# Predicted effects of sequence changes in a nanobody against a BolA family protein

The target was a BolA family protein, and the binder was a nanobody. Residues are numbered sequentially along each chain shown.

Target sequence: MATSEELKQRIEEGLPGSSADVKGDDGHHFEAVVVAPQFEGLSRIAQHRLVYDVFEGELGGRIHALALQTKAPVRTSS

Starting nanobody sequence: DVQLVESGGGLVQPGGSLRLSCAASESIASINMMAWYRQGPGEQRELVAVINSRGSPIYADSVKGRFTISRDNAKNMVYLLMSNLRPEDTAVYYCNRLSLGPWGQGTQVTVSS

Co-folded model of the target and the binder:
Amino acid sequence: MATSEELKQRIEEGLPGSSADVKGDDGHHFEAVVVAPQFEGLSRIAQHRLVYDVFEGELGGRIHALALQTKAPVRTSS
Amino acid sequence: DVQLVESGGGLVQPGGSLRLSCAASESIASINMMAWYRQGPGEQRELVAVINSRGSPIYADSVKGRFTISRDNAKNMVYLLMSNLRPEDTAVYYCNRLSLGPWGQGTQVTVSS
């Protein structure tokens, strides 16, 4: 059974420099807000695919469902 | 621990093509995502393309339809075929494991207008 903490760790390790906030009260349906530098210049669909690819096909199996909100980091001067 | 060495850059005319190569010092078969990044003059490094362990690619909008990423796990190689090149594609191109570093020397691509 997957947990929100496992998914957070996997996303942040698979997309270095990213931040993931994962929720999954029922252990089956997860929601994640992911901010990643890798998203800059990608369409929303591509951003979602990048996150799903971290899990290498486990979605729909051990990880039943994962809904995503993806954001590129806000750039600041410095 | 994996060393990645980029090659294949050069000077090319707009509309031209180049194929970049990334040679890995160890097997990449167990590495999920491999990526190409680039950094243009005065620009931040940006992601160009990603390919997962199953060969499925993702592209930045700026290169979609013009660039093709591929990997050859048997040869420990990742490739970036660049077609219909434009001056704005001028950059140092880097291969990496979809990570923040360490970075190799990269390979310079210059598209003269």

All structures and binding outcomes described here were computed; nothing was measured.

## CDR3 beside Q38

Trial 1 made one change to the starting design, L98S. L98 sits in CDR3, where its greasy side chain lay against the target's Q38. The L98S variant was predicted to bind the target worse, so the starting design remained the working design. S98 made only slight contact with the target's G14, L15 and P16, and the binder's M33 lost its packing on L50. Serine is smaller and more polar than leucine, which probably left this spot poorly filled.

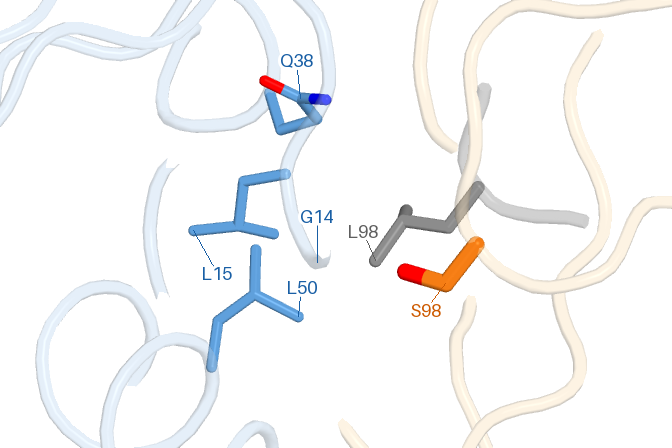
Close-up of L98S, with the old side chain in gray, the new one in orange and the target's G14, L15, Q38 and L50 in blue. Each close-up shows one of several predicted models, with close polar atoms joined by dashes; the text goes by what most predictions agree on, which may be fewer bonds.

## CDR2 across R49, D53 and E56

Trial 2 combined P57E and I58D, neighbors in CDR2. P57 made a hydrogen bond to the target's R49 through its backbone, while I58 packed on L42, A46, R49 and L50. The predicted interaction between the target and the P57E, I58D variant suffered greatly, and neither change was kept. The model gave no reliable placement for the new side chains, so their contacts cannot be described. A likely factor is that aspartate put a charge where isoleucine had met largely greasy residues, though the two changes were not separated.

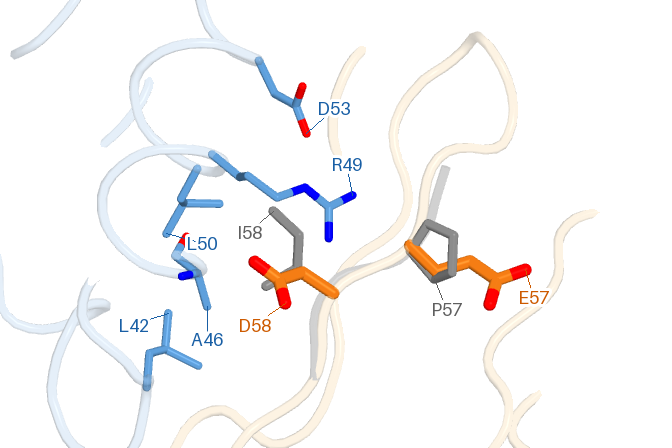
Close-up of P57E and I58D laid onto the earlier design's pose, with the target's L42, A46, R49, L50 and D53.

Trial 3 made three CDR2 changes: N52H, S53R and P57W. In the working design, N52 hydrogen-bonded to the target's D53 and packed on it, S53 lightly touched E56, and P57 held its backbone hydrogen bond to R49. The predicted effect of the three changes, judged against the working design, was a large reduction, and they were dropped. Yet H52 bonded to the backbone of D53 and packed on D53 and E56, R53 formed a salt bridge with E56, and W57 kept the bond to R49. The contacts therefore do not explain the loss.

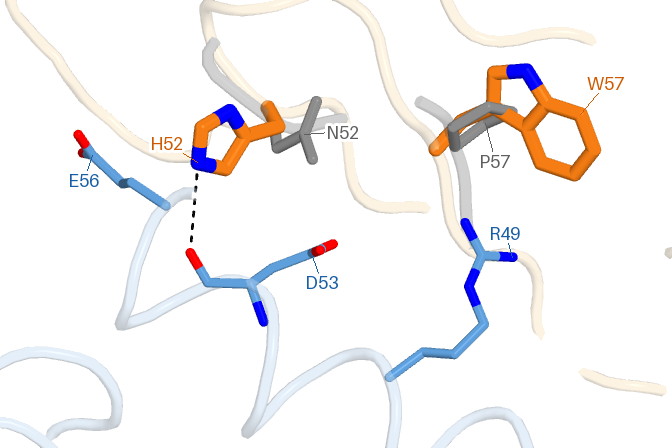
Close-up of N52H and P57W, with the target's R49, D53 and E56.

Trial 4 paired I58L in CDR2 with S99W in CDR3. I58 still covered L42, A46, R49 and L50, and S99 grazed P16. For the binder carrying I58L and S99W, association with the target was predicted to be strongly disfavored, and the working design stood. L58 kept its packing on A46, R49 and L50 but not on L42, while W99 packed on Q38. The bulk of tryptophan may have disturbed the fit, but the trial cannot say which change mattered more.

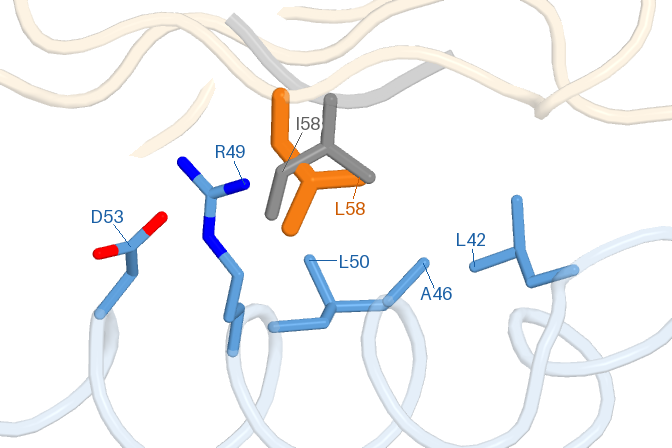
Close-up of I58L, with the target's L42, A46, R49, L50 and D53.

## CDR1 over L50

Trial 5 joined M33H in CDR1, S56N in CDR2 and S99G in CDR3. M33 packed on the target's L50 and V54, S56 hydrogen-bonded to R49, and S99 made slight contact with P16. Edited by these three changes, the binder was predicted to bind more strongly, and all three were carried into the working design. H33 packed on L50 and D53, N56 only grazed R49, and G99 had no lasting contact. The binder's N32 also lost its hydrogen bond to E56 and its packing there. Histidine's polar ring may suit a place between greasy L50 and acidic D53, but the gain belongs to the set.

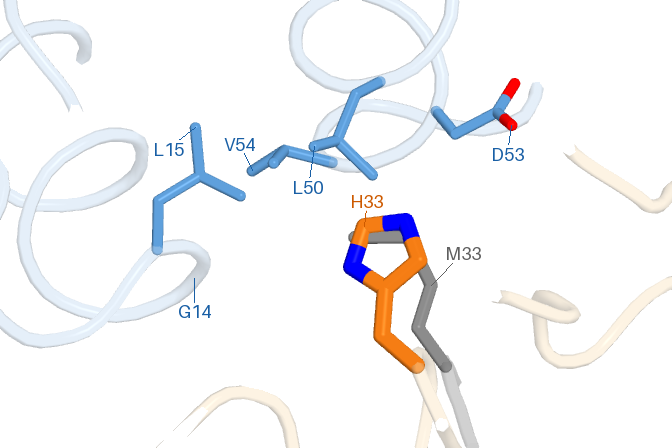
Close-up of M33H, with the target's G14, L15, L50, D53 and V54.

## The end of CDR3 beside P16

Trial 6 combined P57D in CDR2 with L100Y in CDR3. P57 supplied the backbone hydrogen bond to the target's R49, and L100 packed on P16. The P57D, L100Y variant was predicted to bind the target worse, and neither change was kept. D57 retained the bond to R49, but Y100 made only marginal contact with P16. That weaker packing may have contributed, although P57D was not tested apart from it.

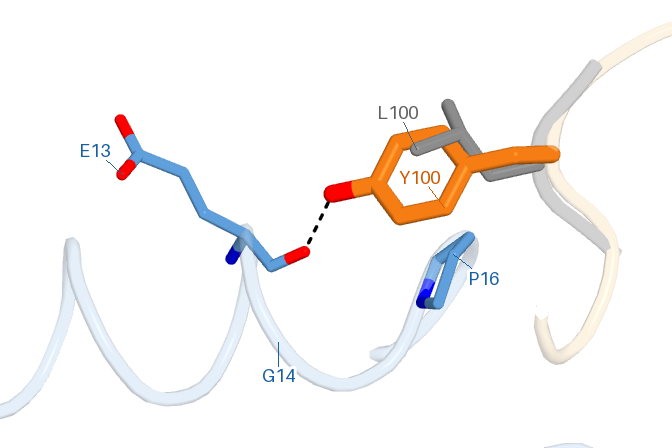
Close-up of L100Y, with the target's E13, G14 and P16.

Trial 7 returned to the same CDR3 position with a single change, L100R, replacing the leucine that packed on P16. The predicted interaction between the target and the L100R variant benefited, and R100 joined the working design. Its side chain hydrogen-bonded to the backbone of E13 while still packing on P16, and N32 regained its packing on E56. Arginine is long and polar enough to add a hydrogen bond without giving up the packing, which probably accounts for the gain.

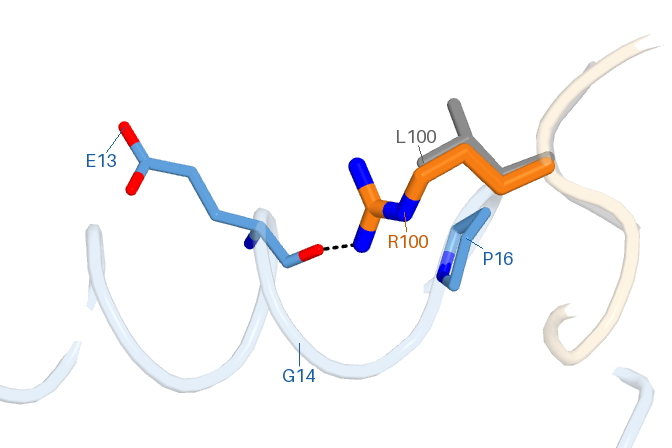
Close-up of L100R, with the target's E13, G14 and P16.

## The far side of CDR2 and the tip of CDR1

Trial 8 tested Y59I at the end of CDR2, where Y59 had only a fleeting contact with the target's L42. The predicted effect of Y59I, judged against the working design, was neutral, and the tyrosine was retained. I59 touched L42 just as lightly. A residue with so little contact probably has little influence on binding.

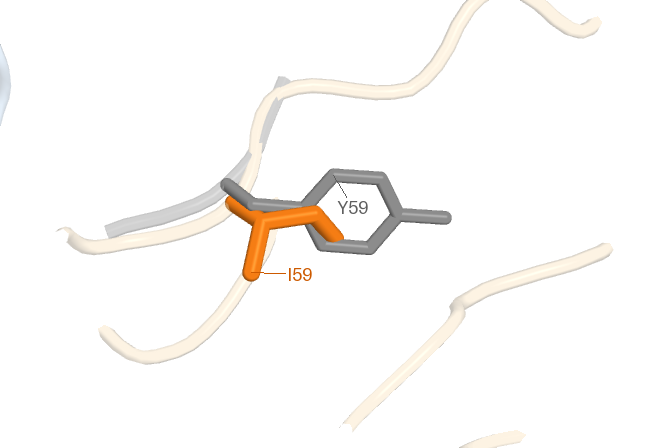
Close-up of Y59I, where no target residue is close enough to be drawn.

Trial 9 combined N32E in CDR1, R54P in CDR2 and R100N in CDR3. N32 hydrogen-bonded to the backbone of the target's D53 and packed on E56, R54 lightly touched E56 and G57, and R100 bonded to the backbone of E13 and packed on P16. For the binder carrying all three, association was predicted to be strongly disfavored, and the working design was unchanged. E32 sat close to D53 and E56, P54 grazed E56, and N100 barely reached P16. H33 gained a hydrogen bond to D53 but lost its packing on V54. Repulsion between E32 and the two acidic target residues is a plausible cause, though not an isolated one.

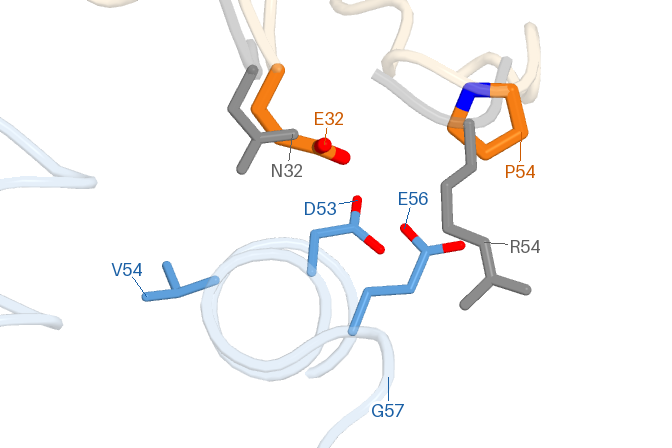
Close-up of N32E and R54P, with the target's D53, V54, E56 and G57.

## CDR3 between Q38 and P16

Trial 10 made two CDR3 changes, L98I and R100L. L98 now both packed on the target's Q38 and hydrogen-bonded to it through its backbone, while R100 held E13 and P16. Edited this way, the binder was predicted to bind far less strongly, and both changes were discarded. I98 packed on Q38 and L50 without the backbone bond, and L100 packed on P16 without a bond to E13. R54 gained packing on E56, but N32 lost its packing there and H33 lost V54. The missing hydrogen bonds may explain part of the drop.

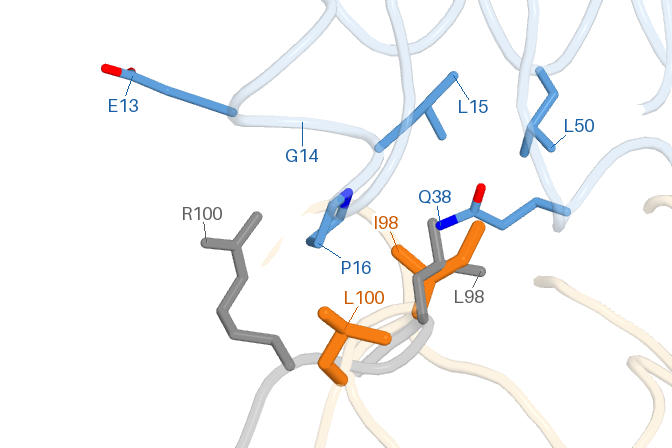
Close-up of L98I and R100L, with the target's E13, G14, L15, P16, Q38 and L50.

## CDR2 over D53

Trial 11 combined N52S in CDR2 with G101S in CDR3. N52 hydrogen-bonded to the target's D53 and packed on it, and G101 had no lasting contact. The N52S, G101S variant was predicted to bind the target better, and both changes entered the working design. S52 still packed on D53 but lost the hydrogen bond, S101 made no lasting contact, and R54 gained packing on E56. These contacts do not clearly explain the improvement, and neither change was tested alone.

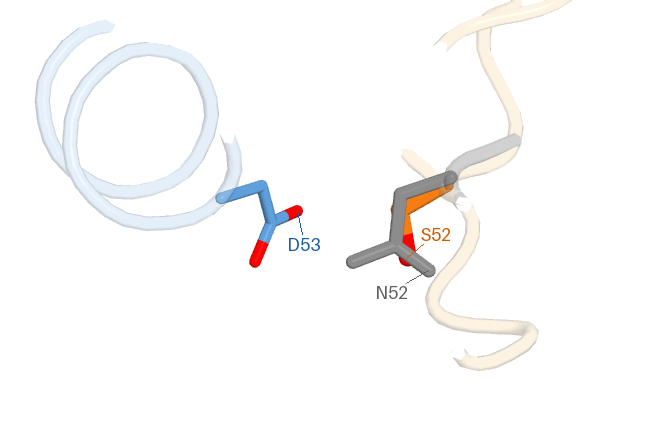
Close-up of N52S, with the target's D53.

Trial 12 altered three CDR2 positions: S52A, R54K and Y59Q. S52 packed on D53, R54 on E56, and Y59 lightly touched L42. The interaction between the target and this variant was predicted to be unaffected, and the working design was kept. A52 still packed on D53, K54 made slight contact with D53 and E56, and Q59 grazed L42. H33 gained a hydrogen bond to the backbone of L50, while S53 lost one to E56 and I58 lost its packing on L42. These small gains and losses may have offset one another.

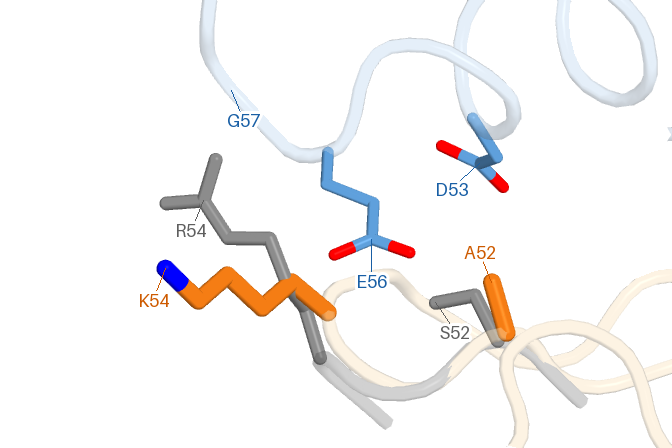
Close-up of S52A and R54K, with the target's D53, E56 and G57.

## CDR3 beside Q38 and P16, revisited

Trial 13 joined L98I to R100G. L98 packed on Q38 and hydrogen-bonded to it through its backbone, and R100 bonded to the backbone of E13 and packed on P16. The predicted effect, judged against the working design, was a large reduction, so neither change was kept. I98 packed on L15 and Q38 but lost the backbone bond, and G100 had no lasting contact. Glycine has no side chain with which to replace arginine's contacts, a likely part of the loss.

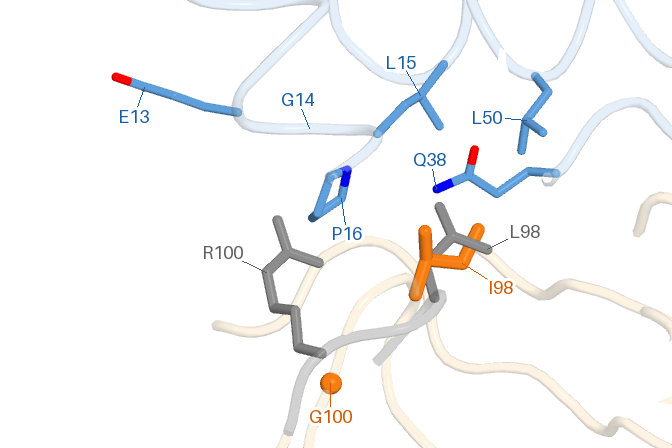
Close-up of L98I and R100G, with the target's E13, G14, L15, P16, Q38 and L50.

Trial 14 changed only that second position, with R100A replacing the arginine that contacted E13 and P16. For the binder carrying R100A, association was predicted to be disfavored, and R100 stayed. A100 barely met P16 and made no bond to E13. Alanine is probably too short and too nonpolar to do arginine's work here.

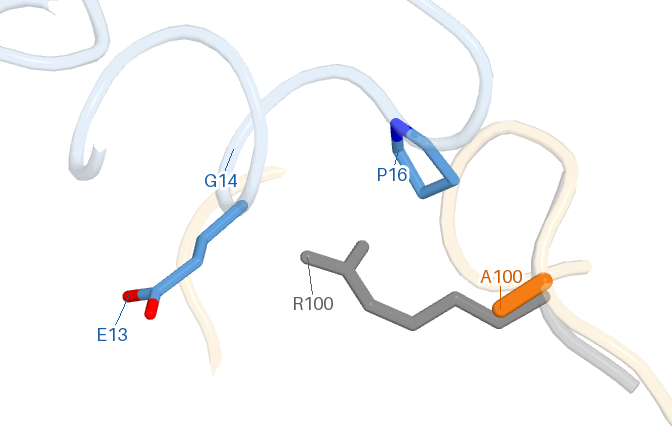
Close-up of R100A, with the target's E13, G14 and P16.

## CDR1 and CDR2 beside D53, E56 and R49

Trial 15 made two CDR1 changes, I31S and N32T. I31 had no lasting contact, whereas N32 hydrogen-bonded to the backbone of D53 and packed on E56. Edited by both, the binder was predicted to bind far less strongly, and the working design was retained. Neither S31 nor T32 held a lasting contact, and S53 lost its hydrogen bond to E56. The loss of asparagine's contacts is a likely cause, with I31S a possible contributor.

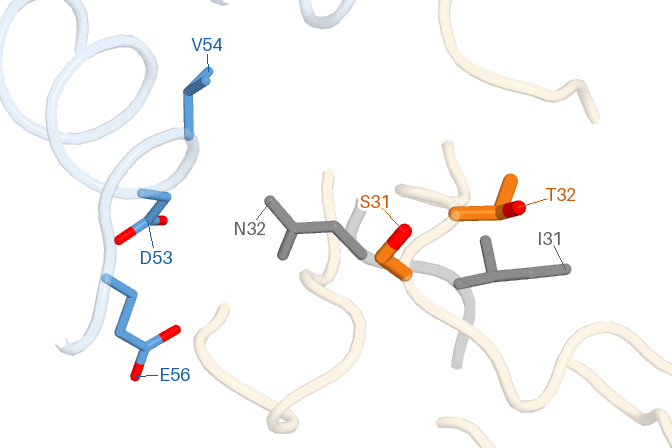
Close-up of I31S and N32T, with the target's D53, V54 and E56.

Trial 16 tested N56P in CDR2, where N56 lightly touched R49 and D53. The N56P variant was predicted to bind the target worse, and N56 was kept. P56 still grazed R49, and S52 even gained a hydrogen bond to D53, so the contacts do not account for the result.

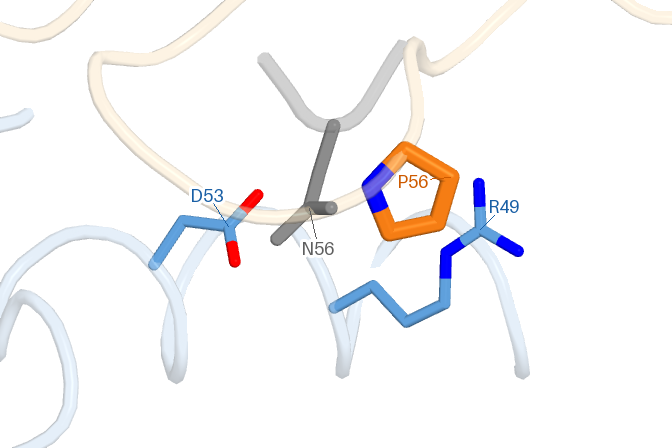
Close-up of N56P, with the target's R49 and D53.

Trial 17 made N32S alone, at the CDR1 position that bonded to the backbone of D53 and packed on E56. The predicted interaction between the target and the N32S variant suffered greatly, and the asparagine remained. S32 held no lasting contact. Serine is polar but shorter, and probably could not replace both of asparagine's contacts.

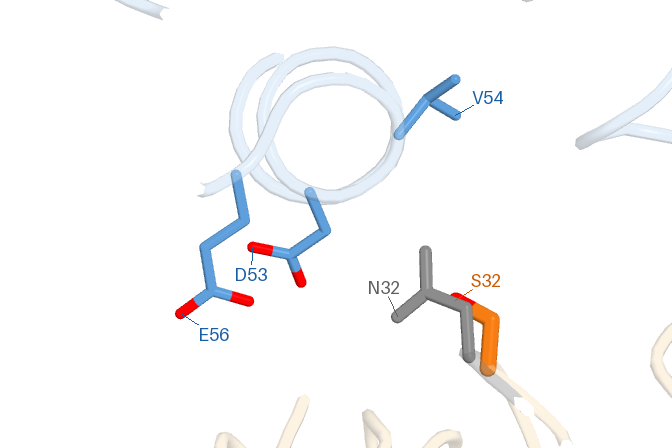
Close-up of N32S, with the target's D53, V54 and E56.

## CDR2 and CDR3 changed together

Trial 18 paired S52V in CDR2 with L98W in CDR3. S52 packed on D53, and L98 packed on Q38 and bonded to it through its backbone. The predicted effect, judged against the working design, was a large reduction, and both changes were rejected. The new side chains could not be placed with confidence. Tryptophan may simply be too large for leucine's place, but S52V could also have contributed.

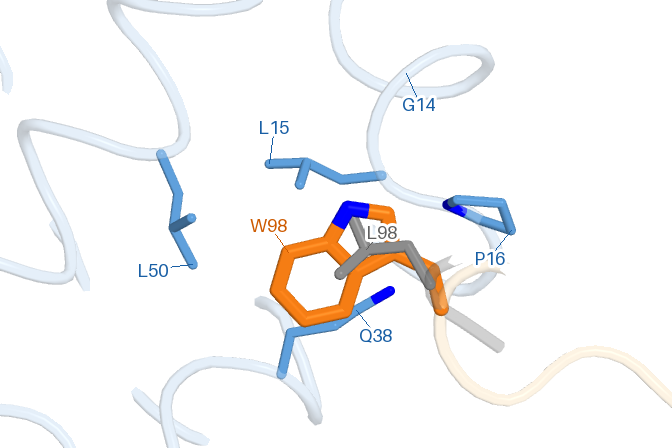
Close-up of L98W, with the target's G14, L15, P16, Q38 and L50.

Trial 19 combined R54Y in CDR2 with R97P and L98I in CDR3. R54 packed on E56, R97 lightly touched P16, and L98 kept its two contacts with Q38. For the binder carrying all three, association was predicted to be strongly disfavored, and none was adopted. Y54 still packed on E56, and I98 kept both contacts with Q38 and added L50, but P97 had no lasting contact. N32 lost its packing on E56, H33 its packing on V54, and S53 its bond to E56. This wider loosening may explain the result, but no single change can be blamed.

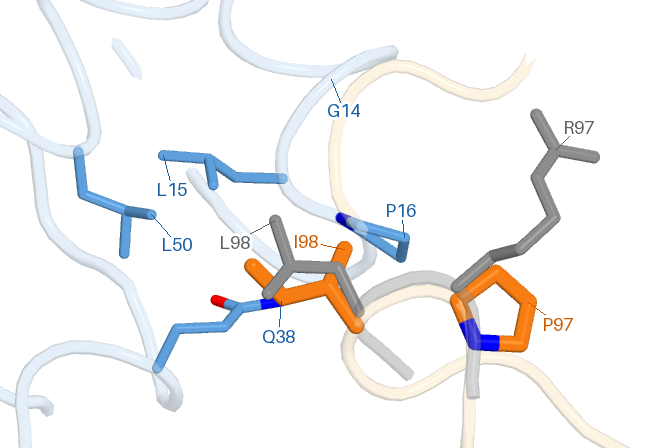
Close-up of R97P and L98I, with the target's G14, L15, P16, Q38 and L50.

## The final design and what this target wants

The best design overall was the one from trial 11, carrying M33H, S56N, S99G, L100R, N52S and G101S. It was predicted to bind far better than the starting design.

Final nanobody sequence: DVQLVESGGGLVQPGGSLRLSCAASESIASINHMAWYRQGPGEQRELVAVISSRGNPIYADSVKGRFTISRDNAKNMVYLLMSNLRPEDTAVYYCNRLGRSPWGQGTQVTVSS

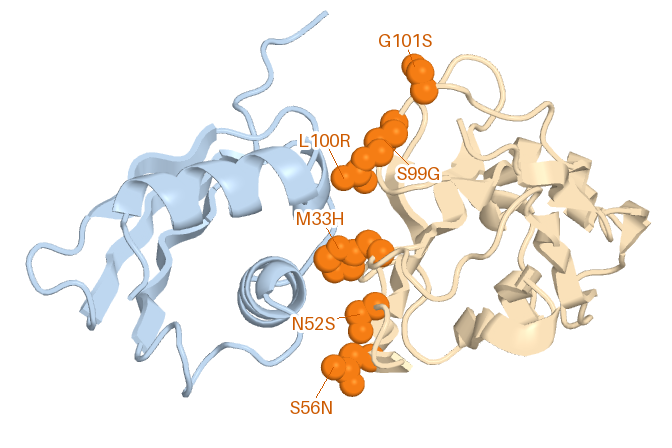
The whole final complex, with the target in pale blue, the binder in pale orange and the side chains that differ from the start as orange spheres.

The predictions favor asparagine at position 32, where its side chain reaches the backbone of D53 and packs on E56. Serine alone was costly there, and the variants with threonine or glutamate also fared badly. An acidic residue facing D53 and E56 is best avoided.

At position 100, they favor a long, polar side chain that can bond to the backbone of E13 and pack on P16. Arginine beat leucine and alanine in single changes, and the variants with glycine or asparagine there also lost ground.

Position 98 favors leucine against Q38. Serine was worse by itself; isoleucine and tryptophan appeared only in weaker combinations, so their own effects remain uncertain. Isoleucine at position 58 likewise covers a largely greasy patch around L42, A46 and L50. Aspartate and leucine there both came with large losses, but never alone.

Position 52 seems to favor a small residue: serine arrived with a gain, and alanine was tolerated within a neutral set. Histidine at position 33 also came with a gain, though its share is unknown. Position 56 favors asparagine over proline, for reasons the contacts do not show. Position 57 reaches R49 through its backbone, yet keeping that bond did not rescue the variants with tryptophan or aspartate. Position 59 touches little and appears free to vary.